How to improve an antibody against a viral minor capsid protein

The target is the minor capsid protein from Laroyevirus, in a stretch that may be one domain of it: MAEAFESTVTLAGHDALTRILISAGLNAPAVLGDVLYREGQLAFRQTQKEVPVKWGNLKNSGRLHPPKQAGTDVEVLITYGSTAVKYAAAVHEKNKNYKNGRKWKYVHDPVVARADGMEGRIVKRIQRSMTP

The starting antibody, heavy then light variable domain, each numbered straight through from its own first residue: VH: EVQLLESGGGLVQPGGSLRLSCAASGFTFGEYGMSWVRQAPGKGLEWVSTIDGPVDRTYDAESVKGRFTISRDNSKNTLYLQMNSLRAEDTAVYYCAKDIFLDDLDDDTKIEAPWGQGTLVTVSS VL: QSALTQPRSVSGSPGQSVTISCTGTRSDVGNFLYVSWYQQHPGKAPKVIIYDVSRRASGVPDRFSGSKSGNTASLTISGLQAEDEADYYCSAAGIGSLLFGGGTKVTVL

This is the structural model for those sequences.
């Protein structure tokens, strides 16, 4: 089994957003998955800018997975690594100098940065769709 | 300035193959999704295929699934559509379009997302 | 059969307002969070005018407005001008899907 590094974008405040979506007549699980996936795309874009490119296929091993139910939450996973790229976790956790904005913590840092303010952005998009 | 230029259309017999290209400039190509949309003569717009950005997951309309393959080369800023097993109903102008749904809502900047001028594919015996 | 239903045509006189509806007719179109509107003049490529339900694209005059209620999105053109005569398409996007309406011809009388 190839070693893969995972980080998730998890929607906080699920109950409050679900109530807003239901009151707007929307399919709450599908809409939450869709908006979270798009937040995940923006996080993944940043991981692609930060992931070191020195080691062959590391950048190309990046995956953004479709949204899925995880208990009571919806989550979107970002992974790096594969059978051919077994060093993703080691590169992520080792603080080294790289060029052109490439760095360690290339999944964690973009995900944390994206999670900041995410609920507000999702509410704003939903409110736009509720125009009388 | 975003610019998209489609090429590779032409006349082909039923059952034949074509590969369309879309040259892109004016944005960071690999960060955005790209789509092919077609318009048969005198008809409306029909979605054909999408490649997700930045992740490169692909999605096809049912009418082309298994016959058409979207792909891209980020080093060349070029989107492709490989069309196999062409049918008369595939006759259309094929447009490429940049994804407009992956914008940061905190940014008040209005988007500029022109489509290309299209490339004509004619499937006729 | 289109997943999004638009009227075939609407018309108005210069200075009036017209509204084009776009209704999702299948169960998989109901959220309309990512609605866009495209304008197409004869012989030209389509041009996005509205995205994210109600946001105008760059260079689009403020007489174009978008809105949504339930399964129906609307494009309103106020202060109708001769240059607004074109075909208009709504679009709804989701993960792995991009749907278009059948198009509406706007005629300026």
């Amino acid at each position: 089994m190839a070693e893969a590094f995972e980080s998730t974008v998890t929607l906080a405040g699920h109950d409050a957003l679900t109530r807003i979506l239901i009151s707007a007549g929307l399919n709450a699980p599908a809409v939450l998955g869709d908006v979270l996936y798009r937040e995940g795309q923006l996080a993944f874009r940043q991981t692609q800018k930060e992931v070191p490119v020195k080691w062959g296929n590391l950048k190309n091993s990046g995956r953004l997975h479709p949204p899925k139910q995880a208990g009571t939450d919806v989550e979107v996973l970002i992974t790096y690594g594969s059978t051919a790229v077994k060093y993703a976790a080691a590169v992520h956790e080792k603080n080294k100098n790289y060029k052109n904005g490439r760095k360690w913590k290339y999944v964690h840092d973009p995900v944390v940065a994206r999670a900041d303010g995410m609920e507000g952005r999702i509410v704003k998009r939903i409110q736009r769709s509720m125009t009388p | 300035e975003v610019q998209l230029l489609e090429s590779g259309g032409g006349l082909v017999q039923p059952g034949g193959s074509l590969r369309l290209s879309c040259a892109a400039s004016g944005f960071t190509f690999g960060e955005y999704g790209m789509s092919w949309v077609r318009q048969a003569p005198g008809k409306g717009l029909e979605w054909v295929s999408t490649i997700d950005g930045p992740v490169d997951r692909t999605y096809d309309a049912e009418s082309v699934k298994g016959r058409f393959t979207i792909s891209r080369d980020n080093s060349k800023n070029t989107l492709y559509l490989q069309m196999n097993s062409l049918r008369a109903e595939d006759t259309a102008v094929y447009y490429c379009a940049k994804d407009i749904f992956l914008d940061d809502l905190d940014d008040d900047t209005k988007i500029e997302a022109p489509w290309g001028q299209g490339t004509l594919v004619t499937v006729s015996s | 059969q289109s997943a999004l239903t638009q009227p075939r045509s609407v018309s108005g006189s210069p200075g009036q307002s017209v509204t084009i509806s776009c209704t999702g007719t299948r169960s998989d179109v109901g959220n309309f969070l990512y609605v866009s509107w495209y304008q197409q003049h004869p012989g030209k490529a389509p041009k996005v005018i509205i995205y994210d339900v109600s946001r105008r694209a760059s260079g689009v005059p403020d007489r174009f407005s978008g809105s949504k209620s339930g399964n129906t999105a609307s494009l309103t053109i106020s202060g109708l001008q001769a240059e607004d005569e074109a075909d208009y398409y709504c679009s709804a996007a989701g993960i792995g899907s991009l749907l278009f309406g059948g198009g509406t011809k706007v005629t300026v009388l």

Every structure and every binding effect described here is computed; none of it has been measured.

What happens if the first trial makes two changes at once, heavy Arg57Tyr and light Ser54Arg? Heavy Arg57, in CDR-H2, hydrogen-bonds to the backbone of the target's Leu64 and lies against its Pro66. Light Ser54, in CDR-L2, only grazes the target's Arg128. With both changes in place, predicted binding is far weaker, so the starting design remains the parent. Tyr57 now rests on the target's Arg63, without the hydrogen bond to Leu64 or the contact with Pro66. Light Arg54 makes only slight contacts with Arg128, Thr131 and Pro132. Losing the hydrogen bond probably hurts, though the trial cannot separate the two changes.

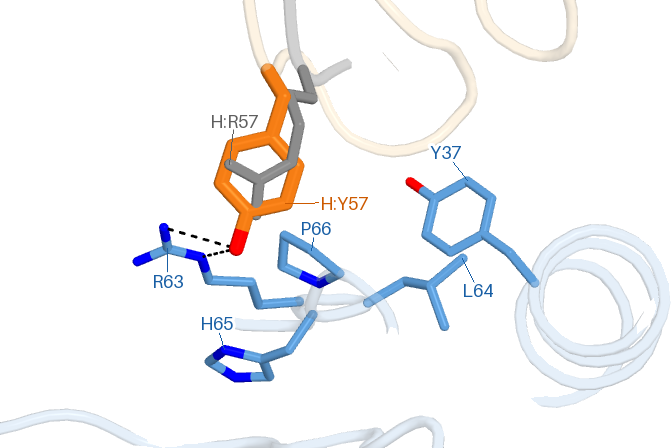
Heavy Arg57Tyr, with the old side chain in gray, the new one in orange and the target's Tyr37, Arg63, Leu64, His65 and Pro66 in blue. These views use one predicted model apiece and draw its polar contacts as dashes; a bond that most other predictions lack is treated as absent in the text.

Can a different aromatic residue serve at the same heavy position, if a second one joins it in CDR-H3? This trial pairs heavy Arg57Trp with heavy Asp104Phe. In the parent, Arg57 holds Leu64 and Pro66 as before, while Asp104 forms a salt bridge with the target's Arg114. Computed binding goes down, and the parent stays as it was. Trp57 keeps both the hydrogen bond to the Leu64 backbone and the contact with Pro66. Phe104 touches Arg125 instead, but it has no charge with which to pair with Arg114. That lost salt bridge is a likely part of the cost, though the changes were made together.

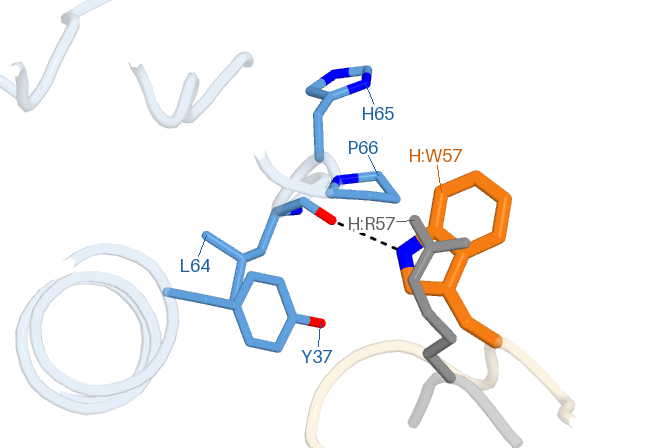
Heavy Arg57Trp beside the target's Tyr37, Leu64, His65 and Pro66.

Does it help to shorten an acid in CDR-H1 while making a greasy CDR-H2 residue polar? The changes are heavy Glu31Asp/Val55Asn. Glu31 forms salt bridges with the target's Arg45 and Lys49, and its backbone hydrogen-bonds to Arg45. Val55 sits against Phe44, Arg63 and Leu64. Predicted affinity is higher, and this pair is carried forward into a new parent. Asp31 keeps the salt bridge and backbone hydrogen bond to Arg45 but loses the one to Lys49. Asn55 still touches Phe44 and Leu64, and adds a hydrogen bond to Tyr37. A polar side chain that can also reach Tyr37 is a plausible source of the gain, but the pair was not split.

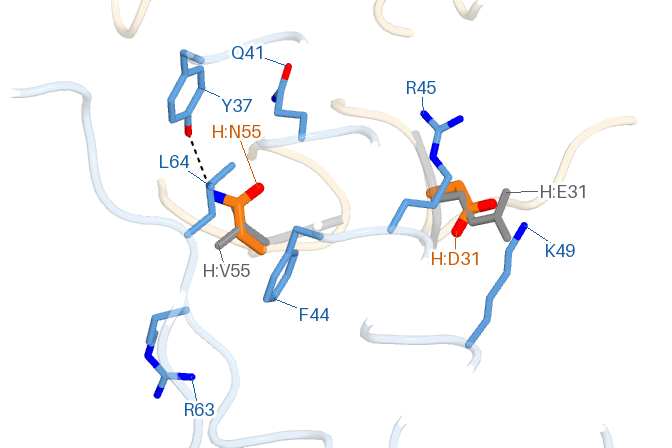
Heavy Val55Asn and Glu31Asp, with the target's Tyr37, Gln41, Phe44, Arg45, Lys49, Arg63 and Leu64.

What if CDR-H2 gives up a negative charge while CDR-L3 gains a bulky side chain? Here the changes are heavy Asp52Asn and light Gly94Leu. Asp52 hydrogen-bonds to the target's Tyr37, and light Gly94 lies at the edge of contact with Asp34 and Arg38. Predicted binding is much weaker, and the parent is kept. Asn52 still hydrogen-bonds to Tyr37, but Leu94 finds no lasting contact, and the whole antibody shifts on the target. The salt bridge from heavy Asp31 to Arg45 is lost along the way. Leucine may be too large for glycine's place, but the trial does not show which change moves the antibody.

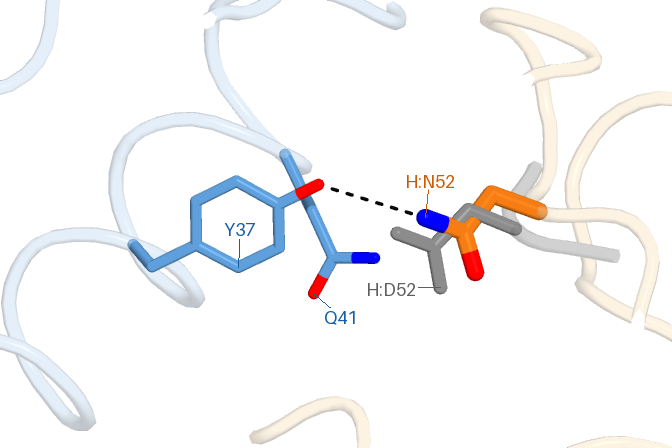
Heavy Asp52Asn near the target's Tyr37 and Gln41.

Would CDR-L2 do better with an uncharged side chain where it now has a positive one? The single change is light Arg55Met. Arg55 lies against the target's Arg128, so two positive charges sit close together. Computed binding goes up, and Met55 joins the parent. The methionine still covers Arg128, now without a charge of its own, and relief from that repulsion is the likely reason. CDR-H3 also rearranges: heavy Asp99 gains a salt bridge with Arg38 and Phe101 gains contacts with Leu42 and Arg125, while the salt bridges of Asp104 with Arg114 and Asp107 with Arg128 disappear.

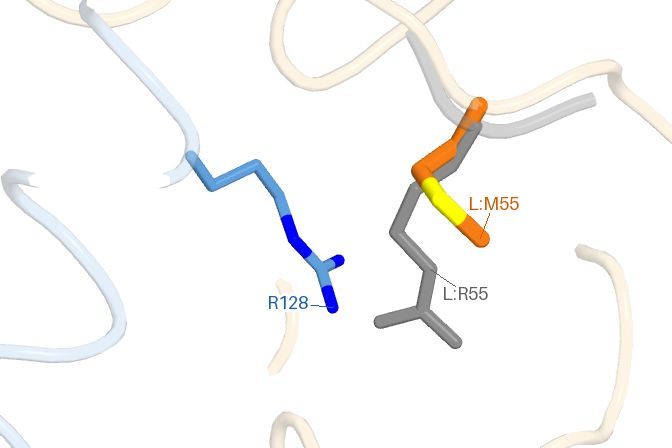
Light Arg55Met against the target's Arg128.

Is there room for a long, charged residue in CDR-L3? This trial tests light Ala93Arg, at a position where the alanine has no steady contact with the target. Predicted affinity is lower, and the parent does not change. Arg93 makes no steady contact either, so its own contacts do not explain the result. Elsewhere, the salt bridges of heavy Asp31 with Arg45 and heavy Asp99 with Arg38 are lost. Adding positive charge near a target surface already rich in arginine and lysine may be unfavorable.

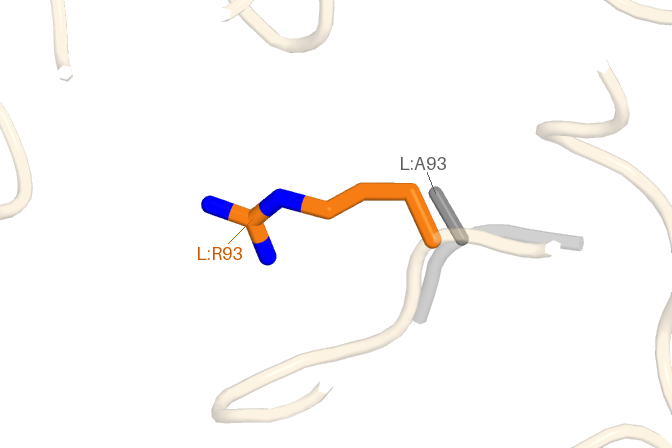
Light Ala93Arg, with no target residue close enough to be drawn.

How does the parent respond to heavy Asp56Gly together with light Met55Arg, which puts the original arginine back? Heavy Asp56, in CDR-H2, has no steady contact with the target, and light Met55 covers Arg128. Predicted binding is weaker, and both changes are dropped. Gly56 also touches nothing steadily, while Arg55 again sets its positive charge beside that of Arg128. Heavy Asp107 gains salt bridges with Lys124 and Arg128, but Phe101 loses Leu42 and Arg125. The renewed repulsion at Arg128 probably contributes, although Asp56Gly cannot be ruled out as a cause.

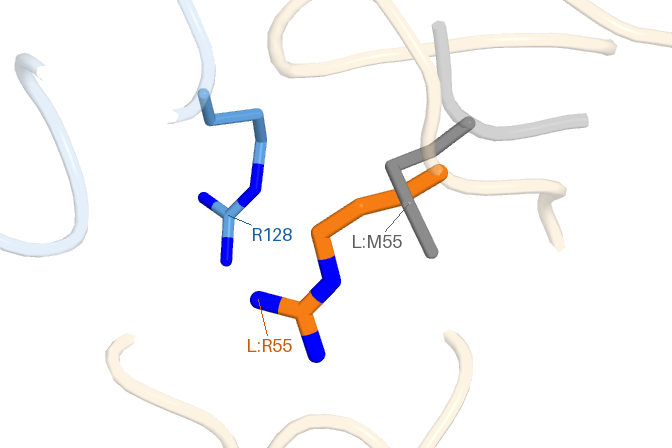
Light Met55Arg against the target's Arg128.

Can a larger, aromatic side chain in CDR-L1 find more to hold? The change is light Asn31His. Asn31 makes only a marginal contact with the target's Ala30. Computed binding is essentially unchanged, so the parent stays. His31 makes an equally marginal contact, now with Asp34. Exchanging one faint contact for another fits the flat result.

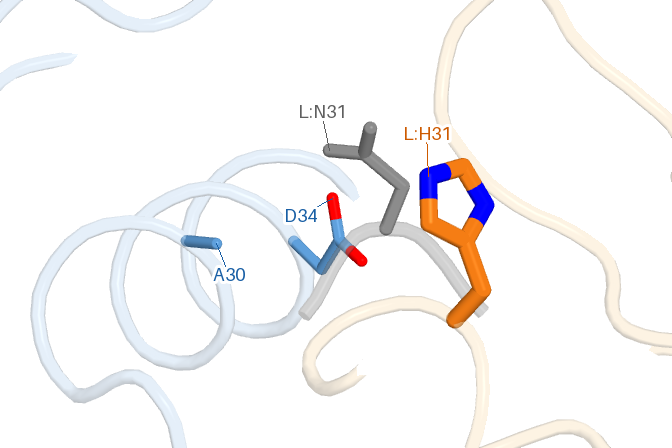
Light Asn31His near the target's Ala30 and Asp34.

How much rests on the side chain of heavy Asn55? Heavy Asn55Gly removes it. In the parent, Asn55 hydrogen-bonds to Tyr37 and to the backbone of Leu64, and it touches Phe44 and Leu64. Without it, predicted affinity is far lower, and the parent keeps its asparagine. Gly55 has no steady contact with the target. Its neighbors suffer too: Asp52 loses its hydrogen bonds to Tyr37 and Gln41, and Pro54 loses Arg45. Glycine has no side chain to supply the missing contacts, which is the likely reason for so large a drop.

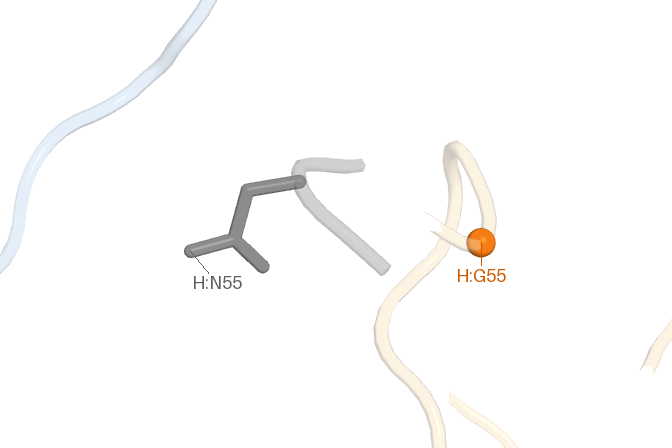
Heavy Asn55Gly, with the old binder laid onto the new pose and no target residue close enough to be drawn.

Could an aromatic ring replace the acid in CDR-H1? This trial makes heavy Asp31Tyr. Asp31 has a salt bridge with the target's Arg45, and its backbone hydrogen-bonds to the same residue. Computed binding goes down, and Asp31 remains. Tyr31 lies against Arg45 and Lys49 but has neither the salt bridge nor the backbone hydrogen bond. Against two positive residues, the loss of a negative charge is a reasonable explanation. It outweighs new salt bridges from heavy Asp104 to Arg114 and heavy Asp107 to Arg128.

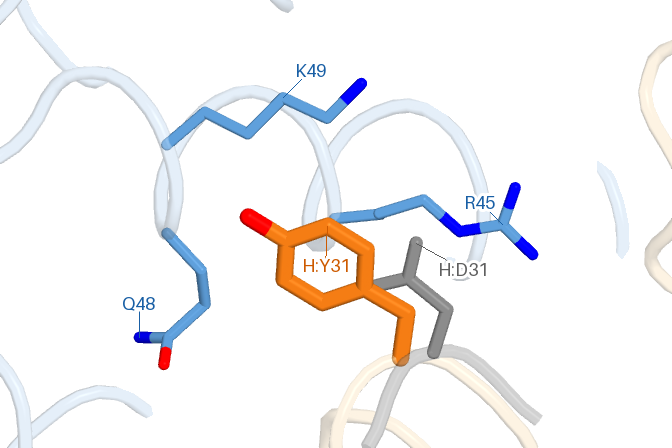
Heavy Asp31Tyr with the target's Arg45, Gln48 and Lys49.

Does heavy Asp104 still matter, now that it has only a slight contact with the target's Arg125? Heavy Asp104Val tests this CDR-H3 position alone. Predicted binding is weaker, and the parent is unchanged. Val104 in fact touches Arg125 more fully and gains a backbone hydrogen bond to it. Yet heavy Asp99 loses its salt bridge with Arg38, and Asp52 loses its hydrogen bond to Gln41. Removing a negative charge from a loop that faces many positive residues may be what costs the design.

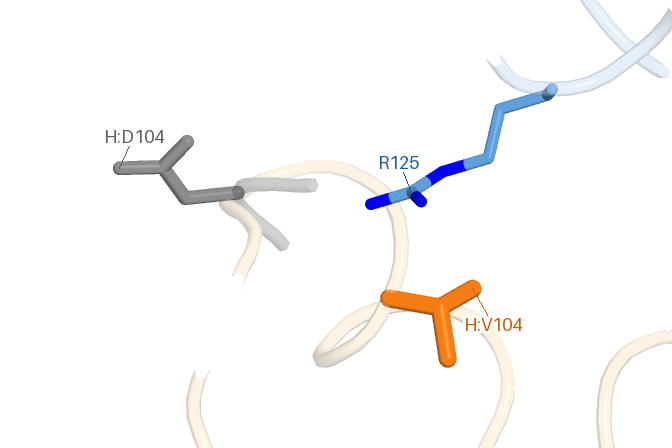
Heavy Asp104Val near the target's Arg125, with the old binder laid onto the new pose.

What do an added acid in CDR-L1 and an added ring in CDR-L2 bring? The changes are light Gly30Asp/Ser54Tyr. Gly30 has faint contacts with the target's Asn27 and Val31, and Ser54 has one with Arg128. Predicted affinity is about the same, so neither is carried forward. Asp30 has no steady contact. Tyr54 reaches Ser129, Met130, Thr131 and Pro132, and hydrogen-bonds to the backbone of Met130. Those extra contacts bring no overall gain, perhaps because light Tyr34 loses Arg38 and light Ser67 loses Pro132.

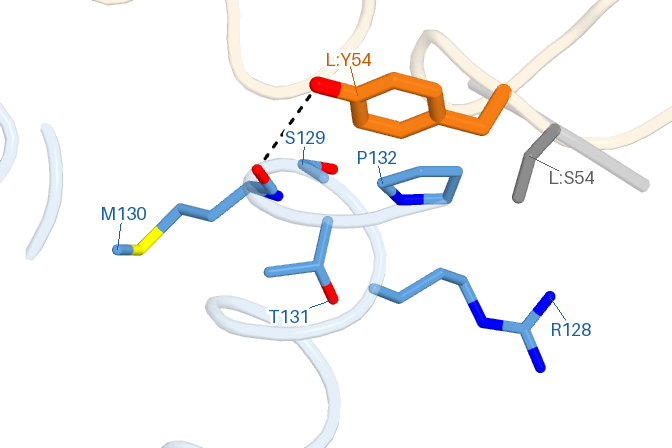
Light Ser54Tyr with the target's Arg128, Ser129, Met130, Thr131 and Pro132.

Can lysine stand in for arginine in CDR-H2 while serine replaces the acid in CDR-H3? This trial joins heavy Arg57Lys and heavy Asp104Ser. In the current parent, Arg57 lies against the target's Pro66, and Asp104 only brushes Arg125. Computed binding goes down, and the parent holds. Lys57 keeps the positive charge but loses steady contact with the target. Ser104 gains hydrogen bonds to Arg125 through both its backbone and its side chain. As with valine, the lost negative charge at position 104 may matter more than the new contacts, but Lys57 could share the blame.

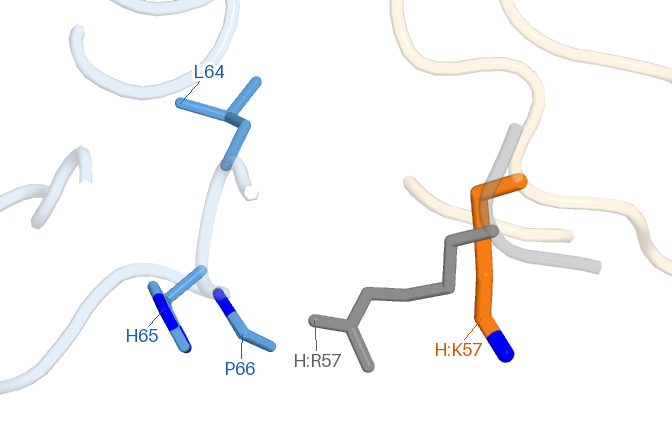
Heavy Arg57Lys near the target's Leu64, His65 and Pro66.

Does the shape of a greasy side chain in CDR-H3 make a difference? Heavy Leu105Ile exchanges two side chains of the same size. Leu105 touches the target's Lys124 and Arg125. Predicted binding is about as strong as before, and the parent keeps leucine. Ile105 touches Arg121, Lys124, Arg125 and Arg128, and its backbone hydrogen-bonds to Arg128. The close similarity of the two side chains fits the result, even with the longer list of contacts.

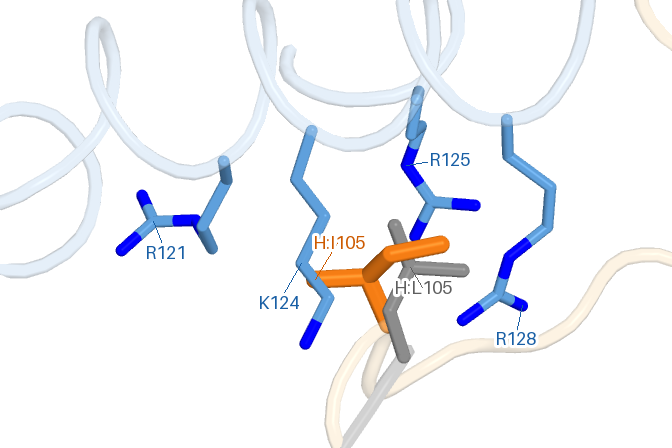
Heavy Leu105Ile among the target's Arg121, Lys124, Arg125 and Arg128.

What follows from heavy Pro54Thr/Asp106Ile, one change in CDR-H2 and one in CDR-H3? Pro54 lies against the target's Phe44 and Arg45, and Asp106 forms a salt bridge with Lys124. Predicted affinity is far lower, and both original residues stay. Thr54 keeps Phe44 and touches Gln41, but it leaves Arg45. Ile106 cannot form a salt bridge and has only a faint contact with Arg128. Nearby, heavy Asn55 loses its hydrogen bond to Tyr37 and its contact with Leu64. The lost charge pairing is a likely factor, but the two changes cannot be told apart.

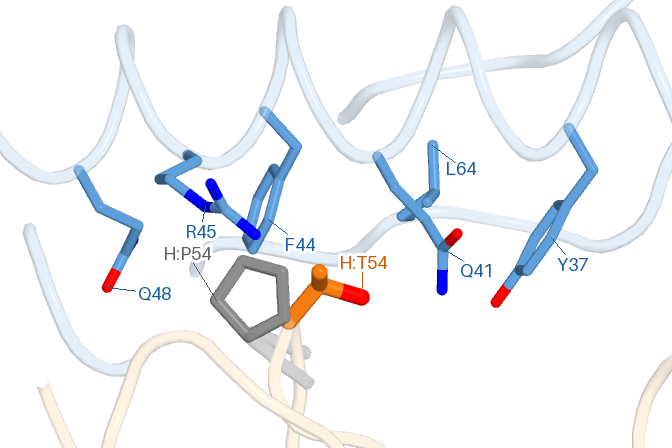
Heavy Pro54Thr with the target's Tyr37, Gln41, Phe44, Arg45, Gln48 and Leu64.

If light Met55Arg returns with an acid nearby, light Ala93Asp, does the balance change? Met55 covers the target's Arg128, and Ala93 has no steady contact. Predicted binding is weaker, and the parent stays. Asp93 does form a salt bridge with Arg38, while Arg55 once more places like charge beside Arg128. Heavy Phe101 also loses Leu42 and Arg125. The new salt bridge does not make up for the losses, and repulsion at Arg128 is a probable one.

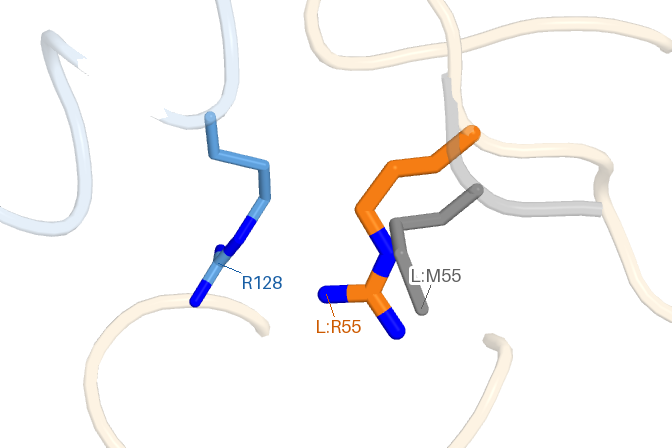
Light Met55Arg against the target's Arg128.

What does one more carbon do for the acid in CDR-H2? The change is heavy Asp52Glu. Asp52 hydrogen-bonds to the target's Tyr37 and Gln41. Computed binding goes up, and Glu52 enters the parent. It keeps the hydrogen bond to Tyr37 and now also lies against that residue, while giving up Gln41. The salt bridge from heavy Asp99 to Arg38 is lost as well. The longer side chain, with its charge unchanged, probably suits Tyr37 better.

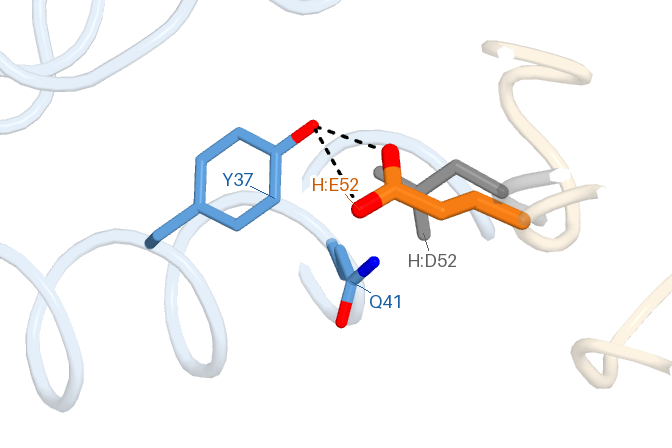
Heavy Asp52Glu with the target's Tyr37 and Gln41.

That last parent is the best design overall, and its predicted binding is far stronger than that of the starting antibody. It carries heavy Glu31Asp, Asp52Glu and Val55Asn, and light Arg55Met: VH: EVQLLESGGGLVQPGGSLRLSCAASGFTFGDYGMSWVRQAPGKGLEWVSTIEGPNDRTYDAESVKGRFTISRDNSKNTLYLQMNSLRAEDTAVYYCAKDIFLDDLDDDTKIEAPWGQGTLVTVSS VL: QSALTQPRSVSGSPGQSVTISCTGTRSDVGNFLYVSWYQQHPGKAPKVIIYDVSMRASGVPDRFSGSKSGNTASLTISGLQAEDEADYYCSAAGIGSLLFGGGTKVTVL

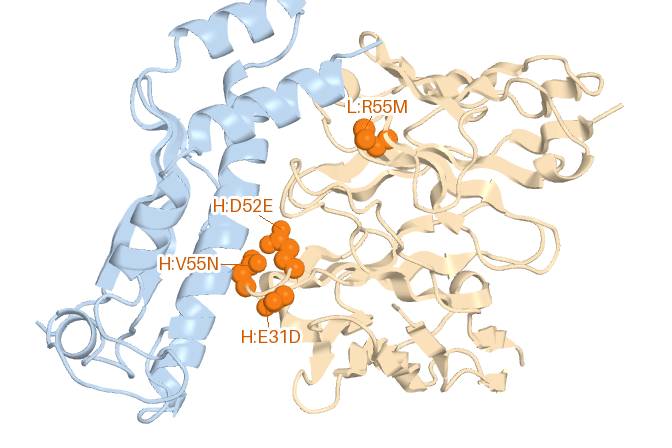
The whole final complex, with the target in pale blue, the binder in pale orange and the side chains that differ from the start as orange spheres.

What does this target want from a binder? Its surface here is crowded with arginine and lysine, and the predictions favor meeting it with acids and neutral side chains. In the heavy chain, position 31 calls for an acid facing Arg45 and Lys49; tyrosine there is predicted to be worse. Position 52 favors glutamate, which holds Tyr37. Position 55 favors asparagine, small and polar, beside Tyr37, Phe44 and Leu64, and the large predicted loss with glycine shows how much depends on it.

Position 104 is best left as aspartate: valine alone is predicted to weaken binding, and phenylalanine and serine do no better in paired changes. Arginine at 57 also looks worth keeping, though its three replacements were all tested alongside another change. The same caution applies to Pro54 and Asp106, which were changed only together. Position 105 needs a greasy side chain, and leucine and isoleucine serve about equally.

In the light chain, position 55 favors neutral methionine over arginine beside Arg128. Position 93 is best kept as alanine, since arginine there is predicted to hurt; aspartate was tried only with Arg55 restored. Position 31 tolerates histidine, and tyrosine at 54 brings no predicted gain when paired with Asp30. The main things to avoid are positive charge set against the target's arginines, the loss of acids that face them, and the removal of the side chain at heavy 55. New contacts alone are a poor guide, because several changes that add them are still predicted to bind less well.